Side-chain substitutions in a minibinder designed against HPr

The target is the phosphocarrier protein HPr from the Terrabacteria group.

Target sequence: MKTIEYTIKNSIGLHARPAAIFVKKANEFISDIKILKDGKEANAKSIINVMSLGAVKGSEISLQAKGDDESEALDALTELLDSFVEEY

Starting binder sequence: SAEEERSIKAFVEAVAAYFRARREGRPVKDSADKAAAIFMVMPGTDDGDFDEVLRLLASSGSPVEAARRILERYGYPEADRVVEEVRRYVESQ

Predicted structure:
Amino acid sequence: MKTIEYTIKNSIGLHARPAAIFVKKANEFISDIKILKDGKEANAKSIINVMSLGAVKGSEISLQAKGDDESEALDALTELLDSFVEEY
Amino acid sequence: SAEEERSIKAFVEAVAAYFRARREGRPVKDSADKAAAIFMVMPGTDDGDFDEVLRLLASSGSPVEAARRILERYGYPEADRVVEEVRRYVESQ
């Protein structure tokens, strides 16, 4: 199991379009992936869970991955989140 | 699966909410974005396109028409069932 900390940097956070892109990317990996925010836990592969977190610009989250591709999953998701700063 | 059924229900509700808001002259952005985001990740054989879902919502005259066009455009395997759920949901409102 691997965990990283991330502060949401993009203007609209994990709403609608960026949330869908994030969830699609998470679903490419075998690992179980969770987002932790303010004591709440969301399945990163569930669009309903992710949108319900209310992760906005400045939100401090933890990304947790457990599985054979856990390192690859976290690297890809972090890179994706960083890419949202320029587009969302 | 339970996650798939939750997504279908949420998609049905979002499409219905879009047309209710449009009919009542209220802003449609939240319901449109929600429907597009949910569809983009729904299990199926085709990848959803967020912007194309928005266009199909805007160019359709009814929730049933919109759902049919979106689900058929992307080859969703249970399109007929989901369209029927949209119709039943709207008629119950």
């Amino acid at each position: 199991m691997k965990t990283i900390e991330y502060t949401i940097k993009n203007s609209i956070g994990l709403h609608a379009r960026p949330a869908a892109i994030f969830v699609k990317k998470a679903n490419e990996f075998i690992s179980d992936i969770k987002i932790l925010k303010d004591g709440k836990e969301a399945n990163a592969k569930s669009i309903i869970n992710v949108m319900s977190l209310g992760a906005v610009k400045g939100s401090e989250i933890s990304l947790q991955a457990k599985g054979d591709d856990e390192s690859e999953a976290l690297d890809a998701l972090t890179e994706l989140l960083d890419s949202f700063v320029e587009e969302y | 699966s339970a996650e798939e059924e939750r997504s279908i229900k949420a998609f049905v509700e979002a499409v219905a909410a879009y047309f209710r808001a449009r009919r009542e002259g209220r802003p449609v952005k939240d319901s449109a974005d929600k429907a597009a985001a949910i569809f983009m990740v729904m299990p199926g054989t085709d990848d959803g396109d967020f912007d194309e879902v928005l266009r199909l919502l805007a160019s359709s005259g009814s929730p049933v028409e919109a759902a049919r066009r979106i689900l058929e455009r992307y080859g969703y395997p249970e399109a007929d069932r989901v369209v029927e759920e949209v119709r039943r949901y709207v008629e119950s409102q």

All structures and effects on binding described here are computational predictions, not measurements.

Step 1 changes binder Gly48 to Glu and Phe50 to Asp, a pair predicted to be strongly deleterious relative to the starting design. In helix 3, Phe50 packs against target Ala16 and Arg17. Asp50 adds a salt bridge to Arg17 but gives up Ala16, while Glu48, in a loop, forms a salt bridge to target Lys24, which the glycine only grazes. Binder Ala37 also loses target Ile47, and binder Met40 loses target Ile21 and Lys24. The new charge pairs apparently cannot repay the lost packing, and the starting design remains the current lead.

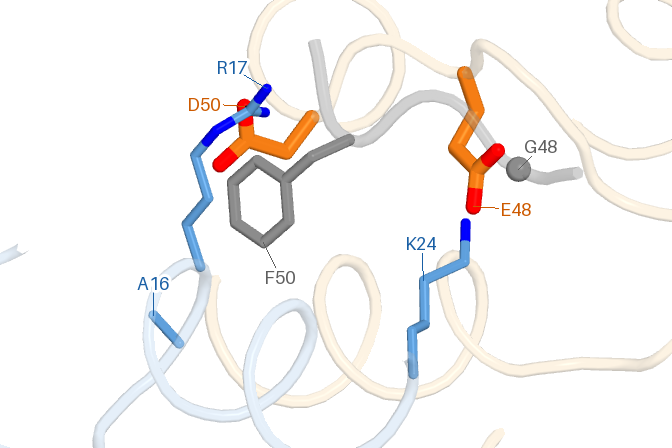
Binder Gly48 to Glu and Phe50 to Asp near target Ala16, Arg17 and Lys24, with old side chains in gray, new ones in orange and target residues in blue. Here and below, any dashes link polar atoms that lie close in one sampled model; only those that persist from model to model count as bonds in the text.

In step 2, binder Phe39 to Lys and Gly48 to Val are together predicted to be highly deleterious. The variant cannot be placed reliably on the target. Phe39, in helix 2, has no persistent target contact and Gly48 very little, so lost contacts do not explain the result. A charge replacing an aromatic ring might disturb the binder's own fold.

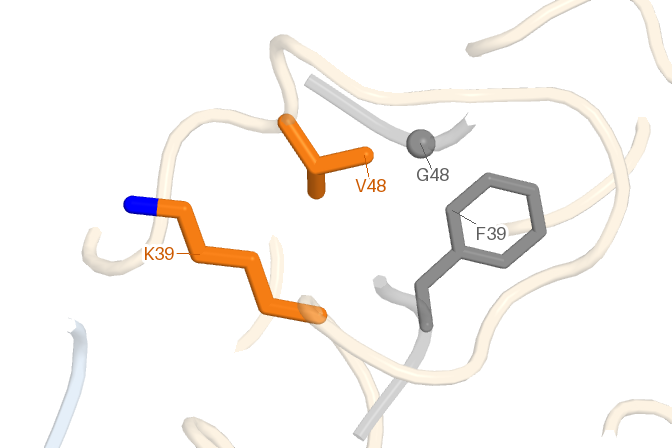
Binder Phe39 to Lys and Gly48 to Val, with no target residue near enough to be drawn.

Step 3 takes binder Phe50 to Leu alone, and the predicted effect is strongly deleterious. Leucine still lies against target Arg17 but no longer reaches Ala16, and the contacts of binder Ala37 with target Ile47 and binder Met40 with target Ile21 disappear. Hydrophobicity alone seems insufficient here, perhaps because a broad, flat ring is needed to cover both Ala16 and Arg17.

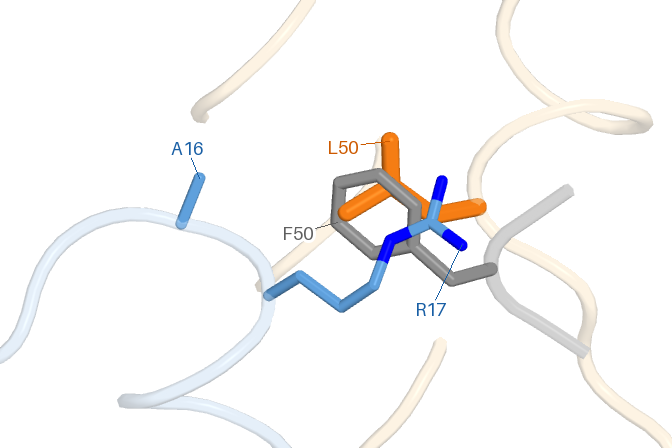
Binder Phe50 to Leu beside target Ala16 and Arg17.

Step 4 combines binder Asp33 to Glu with Gly48 to Val and is predicted to be beneficial. The longer acid in helix 2 only brushes target Ala16, as aspartate does. Val48 gives up the marginal contact with target Lys24, and binder Glu3 loses its hydrogen bond to target Ser46. These contacts do not account for the gain, although glutamate generally suits a helix better than aspartate. Neither substitution can be credited alone, and both are carried into the current lead. The tolerance of Val48 here points to Lys39 as the likelier problem in step 2.

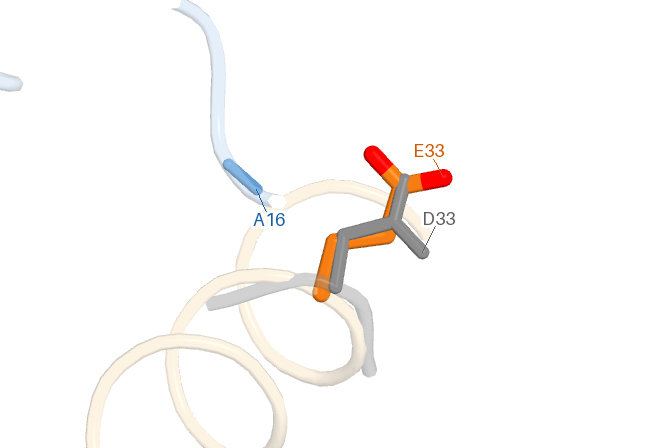
Binder Asp33 to Glu beside target Ala16.

For step 5, binder Val12 to Lys with Lys34 to Tyr, the prediction is neutral. Position 12, in helix 1, makes no lasting target contact with either side chain. In helix 2, the tyrosine ring rests on target Met51, as the lysine does in the current lead. Binder Ala10 and Ile38 both lose target Ile48 without an evident net cost. The pair is not kept.

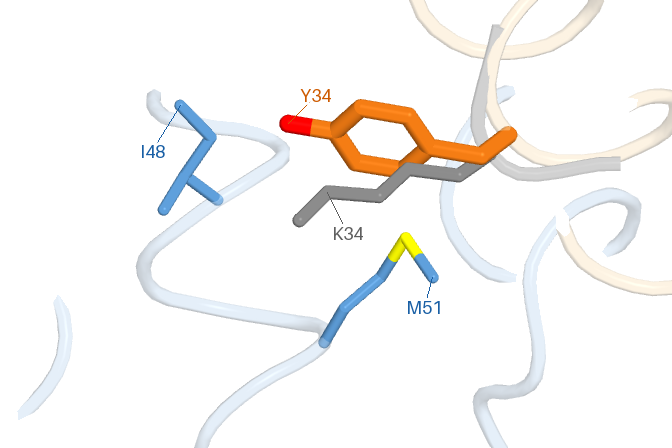
Binder Lys34 to Tyr near target Ile48 and Met51.

Step 6, binder Val41 to Ile, is predicted to be deleterious. From helix 2, valine fits against a hydrophobic patch formed by target Ala20, Val23 and Ile47. Isoleucine keeps these contacts and extends to target Lys24, but the backbone hydrogen bond between binder Met40 and Lys24 is lost. The site may already be full, so that even one more carbon displaces its neighbors.

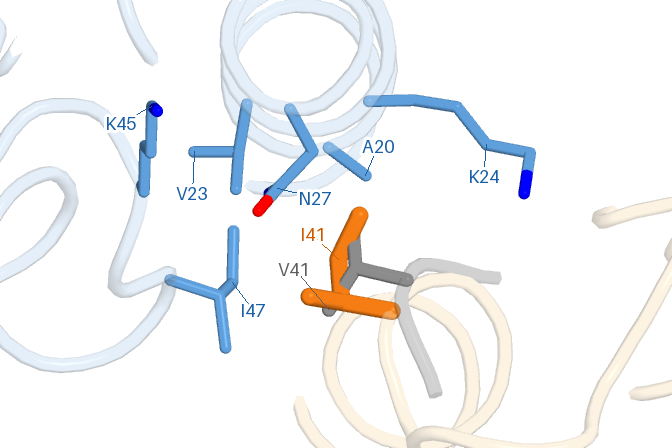
Binder Val41 to Ile among target Ala20, Val23, Lys24 and Ile47.

Binder Ala36 becomes Val in step 7, with a neutral predicted effect. Neither residue engages the target consistently from this helix 2 position, and the contact between binder Ala10 and target Ile48 again drops out. The added hydrophobic bulk seems to find no target surface to cover, and the current lead keeps alanine.

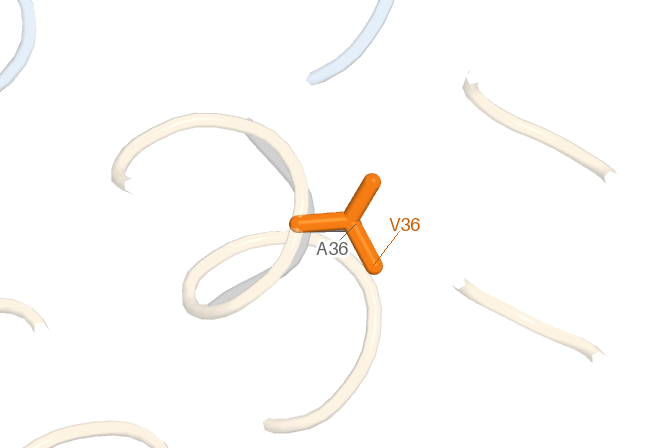
Binder Ala36 to Val, with no target residue within drawing range.

Step 8 replaces binder Asp51 with Gln, which is predicted to be deleterious. The aspartate, next to Phe50 in helix 3, forms a salt bridge with target Arg17, whereas the uncharged glutamine hardly meets it. Binder Ala37 also parts from target Ile47. Loss of a well-placed negative charge against the arginine is the simplest explanation.

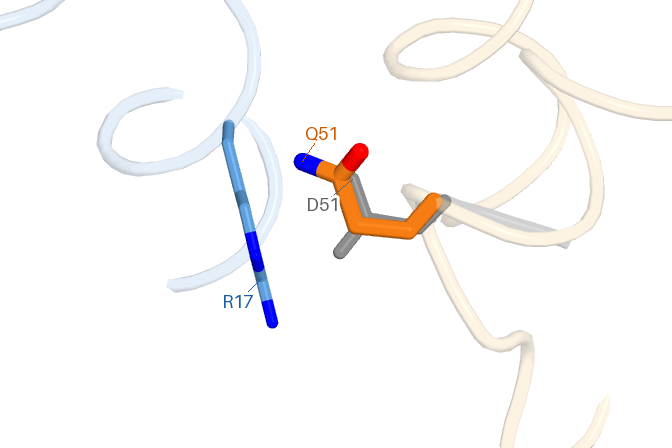
Binder Asp51 to Gln beside target Arg17.

In step 9, binder Ile38 to Gly and Phe50 to Asn are jointly predicted to be severely deleterious, and no dependable binding arrangement emerges. Glycine removes the side chain that packs on target Ile48 and tends to destabilize helices. Asparagine puts a small polar group where the ring covers target Ala16 and Arg17. Either change could be responsible.

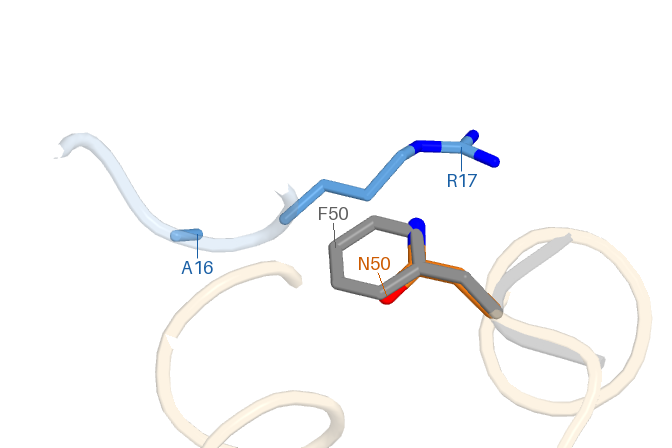
Binder Phe50 to Asn near target Ala16 and Arg17, with the variant superimposed on the earlier design's pose.

Step 10 introduces binder Ala37 to Phe and Phe50 to Trp, for a strongly deleterious prediction. The variant's position on the target is uncertain. In the current lead, Ala37 in helix 2 sits against target Ala16 and Ile47, and Phe50 also rests on Ala16. Enlarging both plausibly overcrowds this area, though tryptophan cannot be judged separately from the pair.

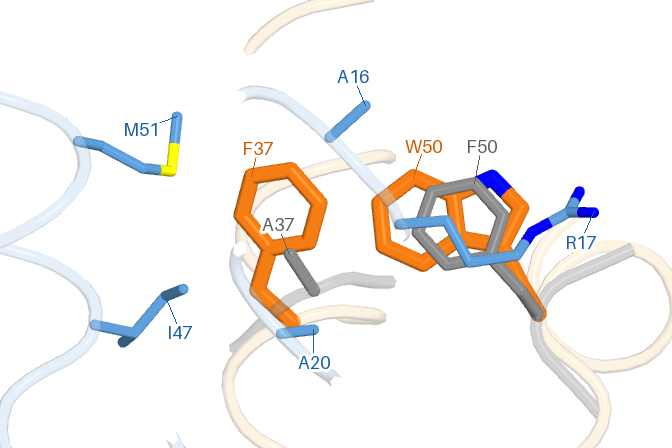
Binder Ala37 to Phe and Phe50 to Trp near target Ala16, Arg17, Ala20, Ile47 and Met51.

Step 11 pairs binder Lys34 to Glu with Met40 to Lys and is predicted to be markedly deleterious. Glu34 maintains contact with target Met51. Lys40, in helix 2, retains methionine's packing on target Ala20 and its backbone hydrogen bond to Lys24, but loses Ile21. With so little change in contacts, charge may be the cause: Lys40 brings an amine to a nonpolar surface near the positive Lys24, and Glu34 reverses a charge beside Met51. Their contributions cannot be separated.

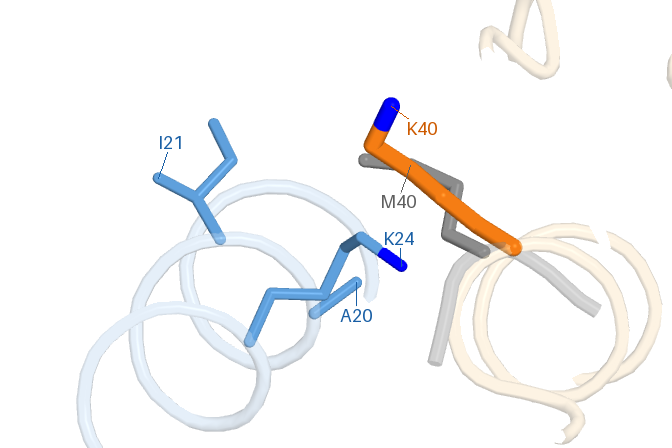
Binder Met40 to Lys near target Ala20, Ile21 and Lys24.

The substitutions of step 12, binder Glu33 to Pro and Ala37 to Thr, are predicted to be highly deleterious. No trustworthy model of the complex results. Glu33 only skims target Ala16, but proline lacks a backbone amide hydrogen and may distort helix 2. Threonine adds branching and a hydroxyl where alanine meets target Ala16 and Ile47. As in step 10, crowding at position 37 is possible but not isolated.

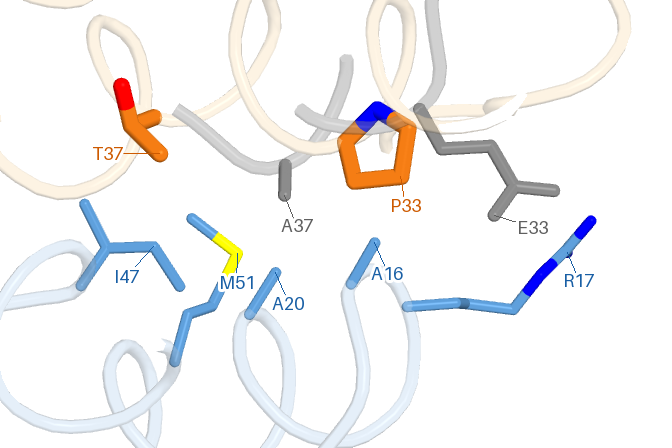
Binder Glu33 to Pro and Ala37 to Thr near target Ala16, Ala20 and Ile47, with the variant overlaid on the earlier design's pose.

Step 13 changes binder Met40 to Thr and Phe50 to Glu, and the prediction is strongly deleterious. Thr40 only grazes target Ala20 and Lys24, giving up the packing on Ala20 and Ile21 and the backbone hydrogen bond. Glu50 loses target Ala16 and forms a salt bridge to Arg17, while binder Asp51 loses its own. Binder Ala37 also leaves target Ile47. The new acid thus appears merely to take over an existing charge pair at the expense of packing.

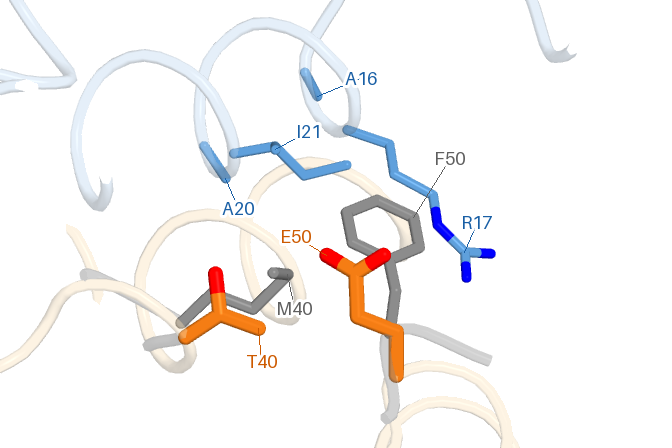
Binder Met40 to Thr and Phe50 to Glu near target Ala16, Arg17, Ala20 and Ile21.

In step 14, binder Ser7 to Glu is predicted to be beneficial. The serine, in helix 1, has no stable target contact, and glutamate reaches just to the edge of target Ile47 and Ile48. Binder Glu3 regains its hydrogen bond to target Ser46, binder Ile38 shifts from target Ile48 to Met51, and binder Ala37 loses target Ile47. The gain may therefore be indirect, arising from a steadier helix or a small adjustment in how the binder sits. Glu7 joins Glu33 and Val48 in the current lead.

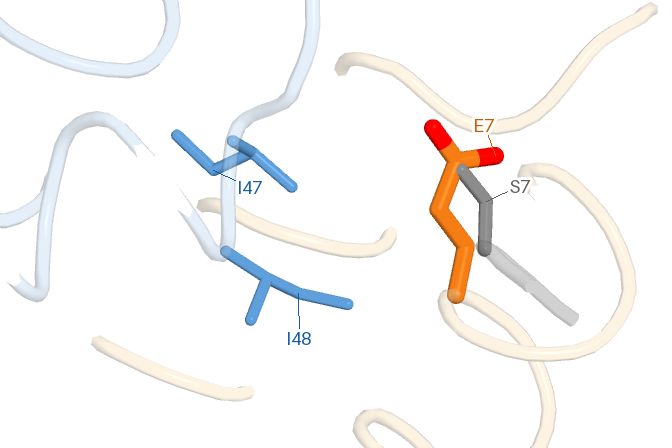
Binder Ser7 to Glu near target Ile47 and Ile48.

Step 15, binder Phe50 to Met, has a strongly deleterious predicted effect. Methionine keeps target Arg17 but loses Ala16, and binder Ile38 separates from target Met51. As with leucine, a nonpolar chain apparently cannot reproduce the coverage of the phenyl ring.

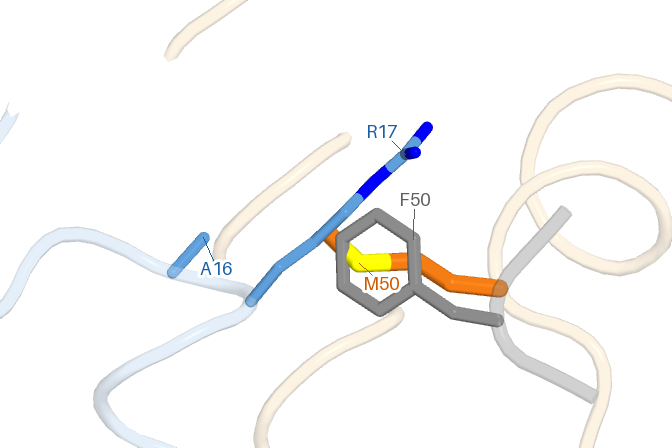
Binder Phe50 to Met beside target Ala16 and Arg17.

Binder Met40 to Val and Gly61 to Ser, made together in step 16, are predicted to be neutral. Val40 preserves the packing on target Ala20, although the backbone hydrogen bond to Lys24 is lost, as is the contact of binder Ile38 with target Met51. Position 61, in a loop, has no regular target contact before or after. Set against the lysine and threonine variants, this suggests that nonpolar character matters more than length at position 40, though each comes with a second substitution. The current lead is unchanged.

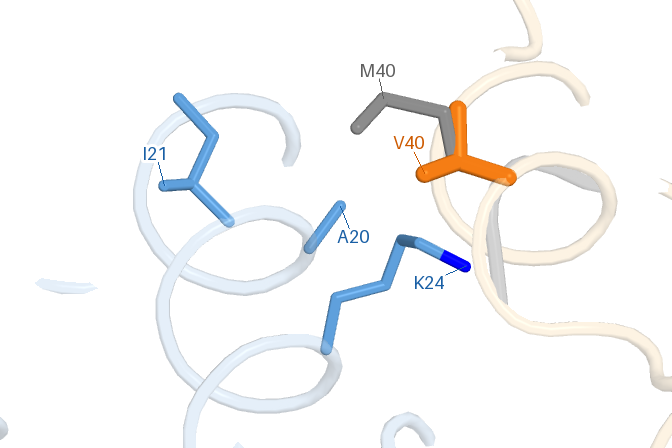
Binder Met40 to Val near target Ala20, Ile21 and Lys24.

Step 17 takes binder Phe50 to His and Asp51 to Glu, a combination predicted to be severely deleterious. The smaller, more polar histidine ring contacts target Arg17 but not Ala16. Glu51 keeps the negative charge yet loses the salt bridge to Arg17 and makes no sustained target contact. Together with step 8, this suggests that position 51 depends on placement as well as charge, although His50 may account for much of the decline.

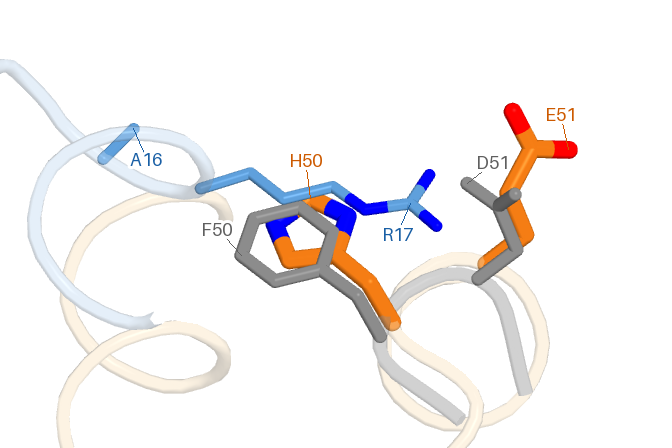
Binder Phe50 to His and Asp51 to Glu beside target Ala16 and Arg17.

The best design overall is that of step 14, carrying Ser7 to Glu, Asp33 to Glu and Gly48 to Val. Its interface is modelled with confidence, and it is predicted to bind far better than the starting design.

Final binder sequence: SAEEEREIKAFVEAVAAYFRARREGRPVKDSAEKAAAIFMVMPGTDDVDFDEVLRLLASSGSPVEAARRILERYGYPEADRVVEEVRRYVESQ

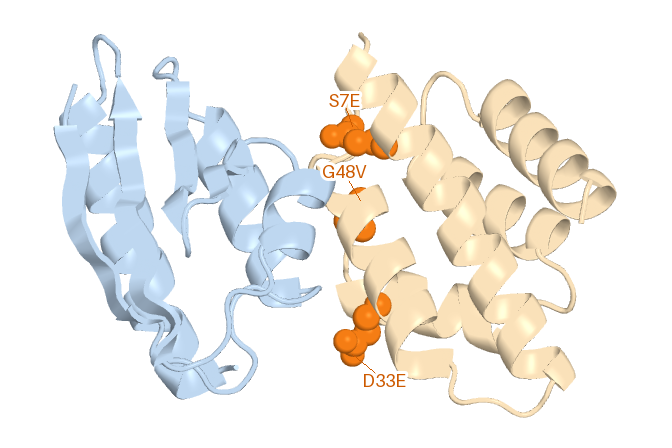
The whole final complex, with the target in pale blue, the binder in pale orange and side chains that differ from the start as orange spheres.

Against HPr, the predictions favor a closely fitted hydrophobic interface with a few polar anchors. The clearest preference is for phenylalanine at binder position 50, spanning target Ala16 and Arg17, next to an aspartate at 51 that pairs with Arg17. In helix 2, they favor valine at 41 against target Ala20, Val23 and Ile47 and, less certainly, a small residue at 37 against Ala16 and a nonpolar one at 40 against Ala20. Binder Lys34 and Ile38 cover target Met51, with tyrosine apparently tolerated at 34. From helix 1, Ala10 meets target Ile48 and Glu3 hydrogen-bonds to target Ser46.

The predicted gains come from the margins, through glutamate at binder position 7 and the pairing of Glu33 with Val48. The predictions disfavor replacing Phe50, even for a new salt bridge, removing the charge at 51 and enlarging Val41. On the weaker evidence of paired substitutions, they also argue against bulk at 37, charge at 39 or 40, and proline or glycine in helix 2.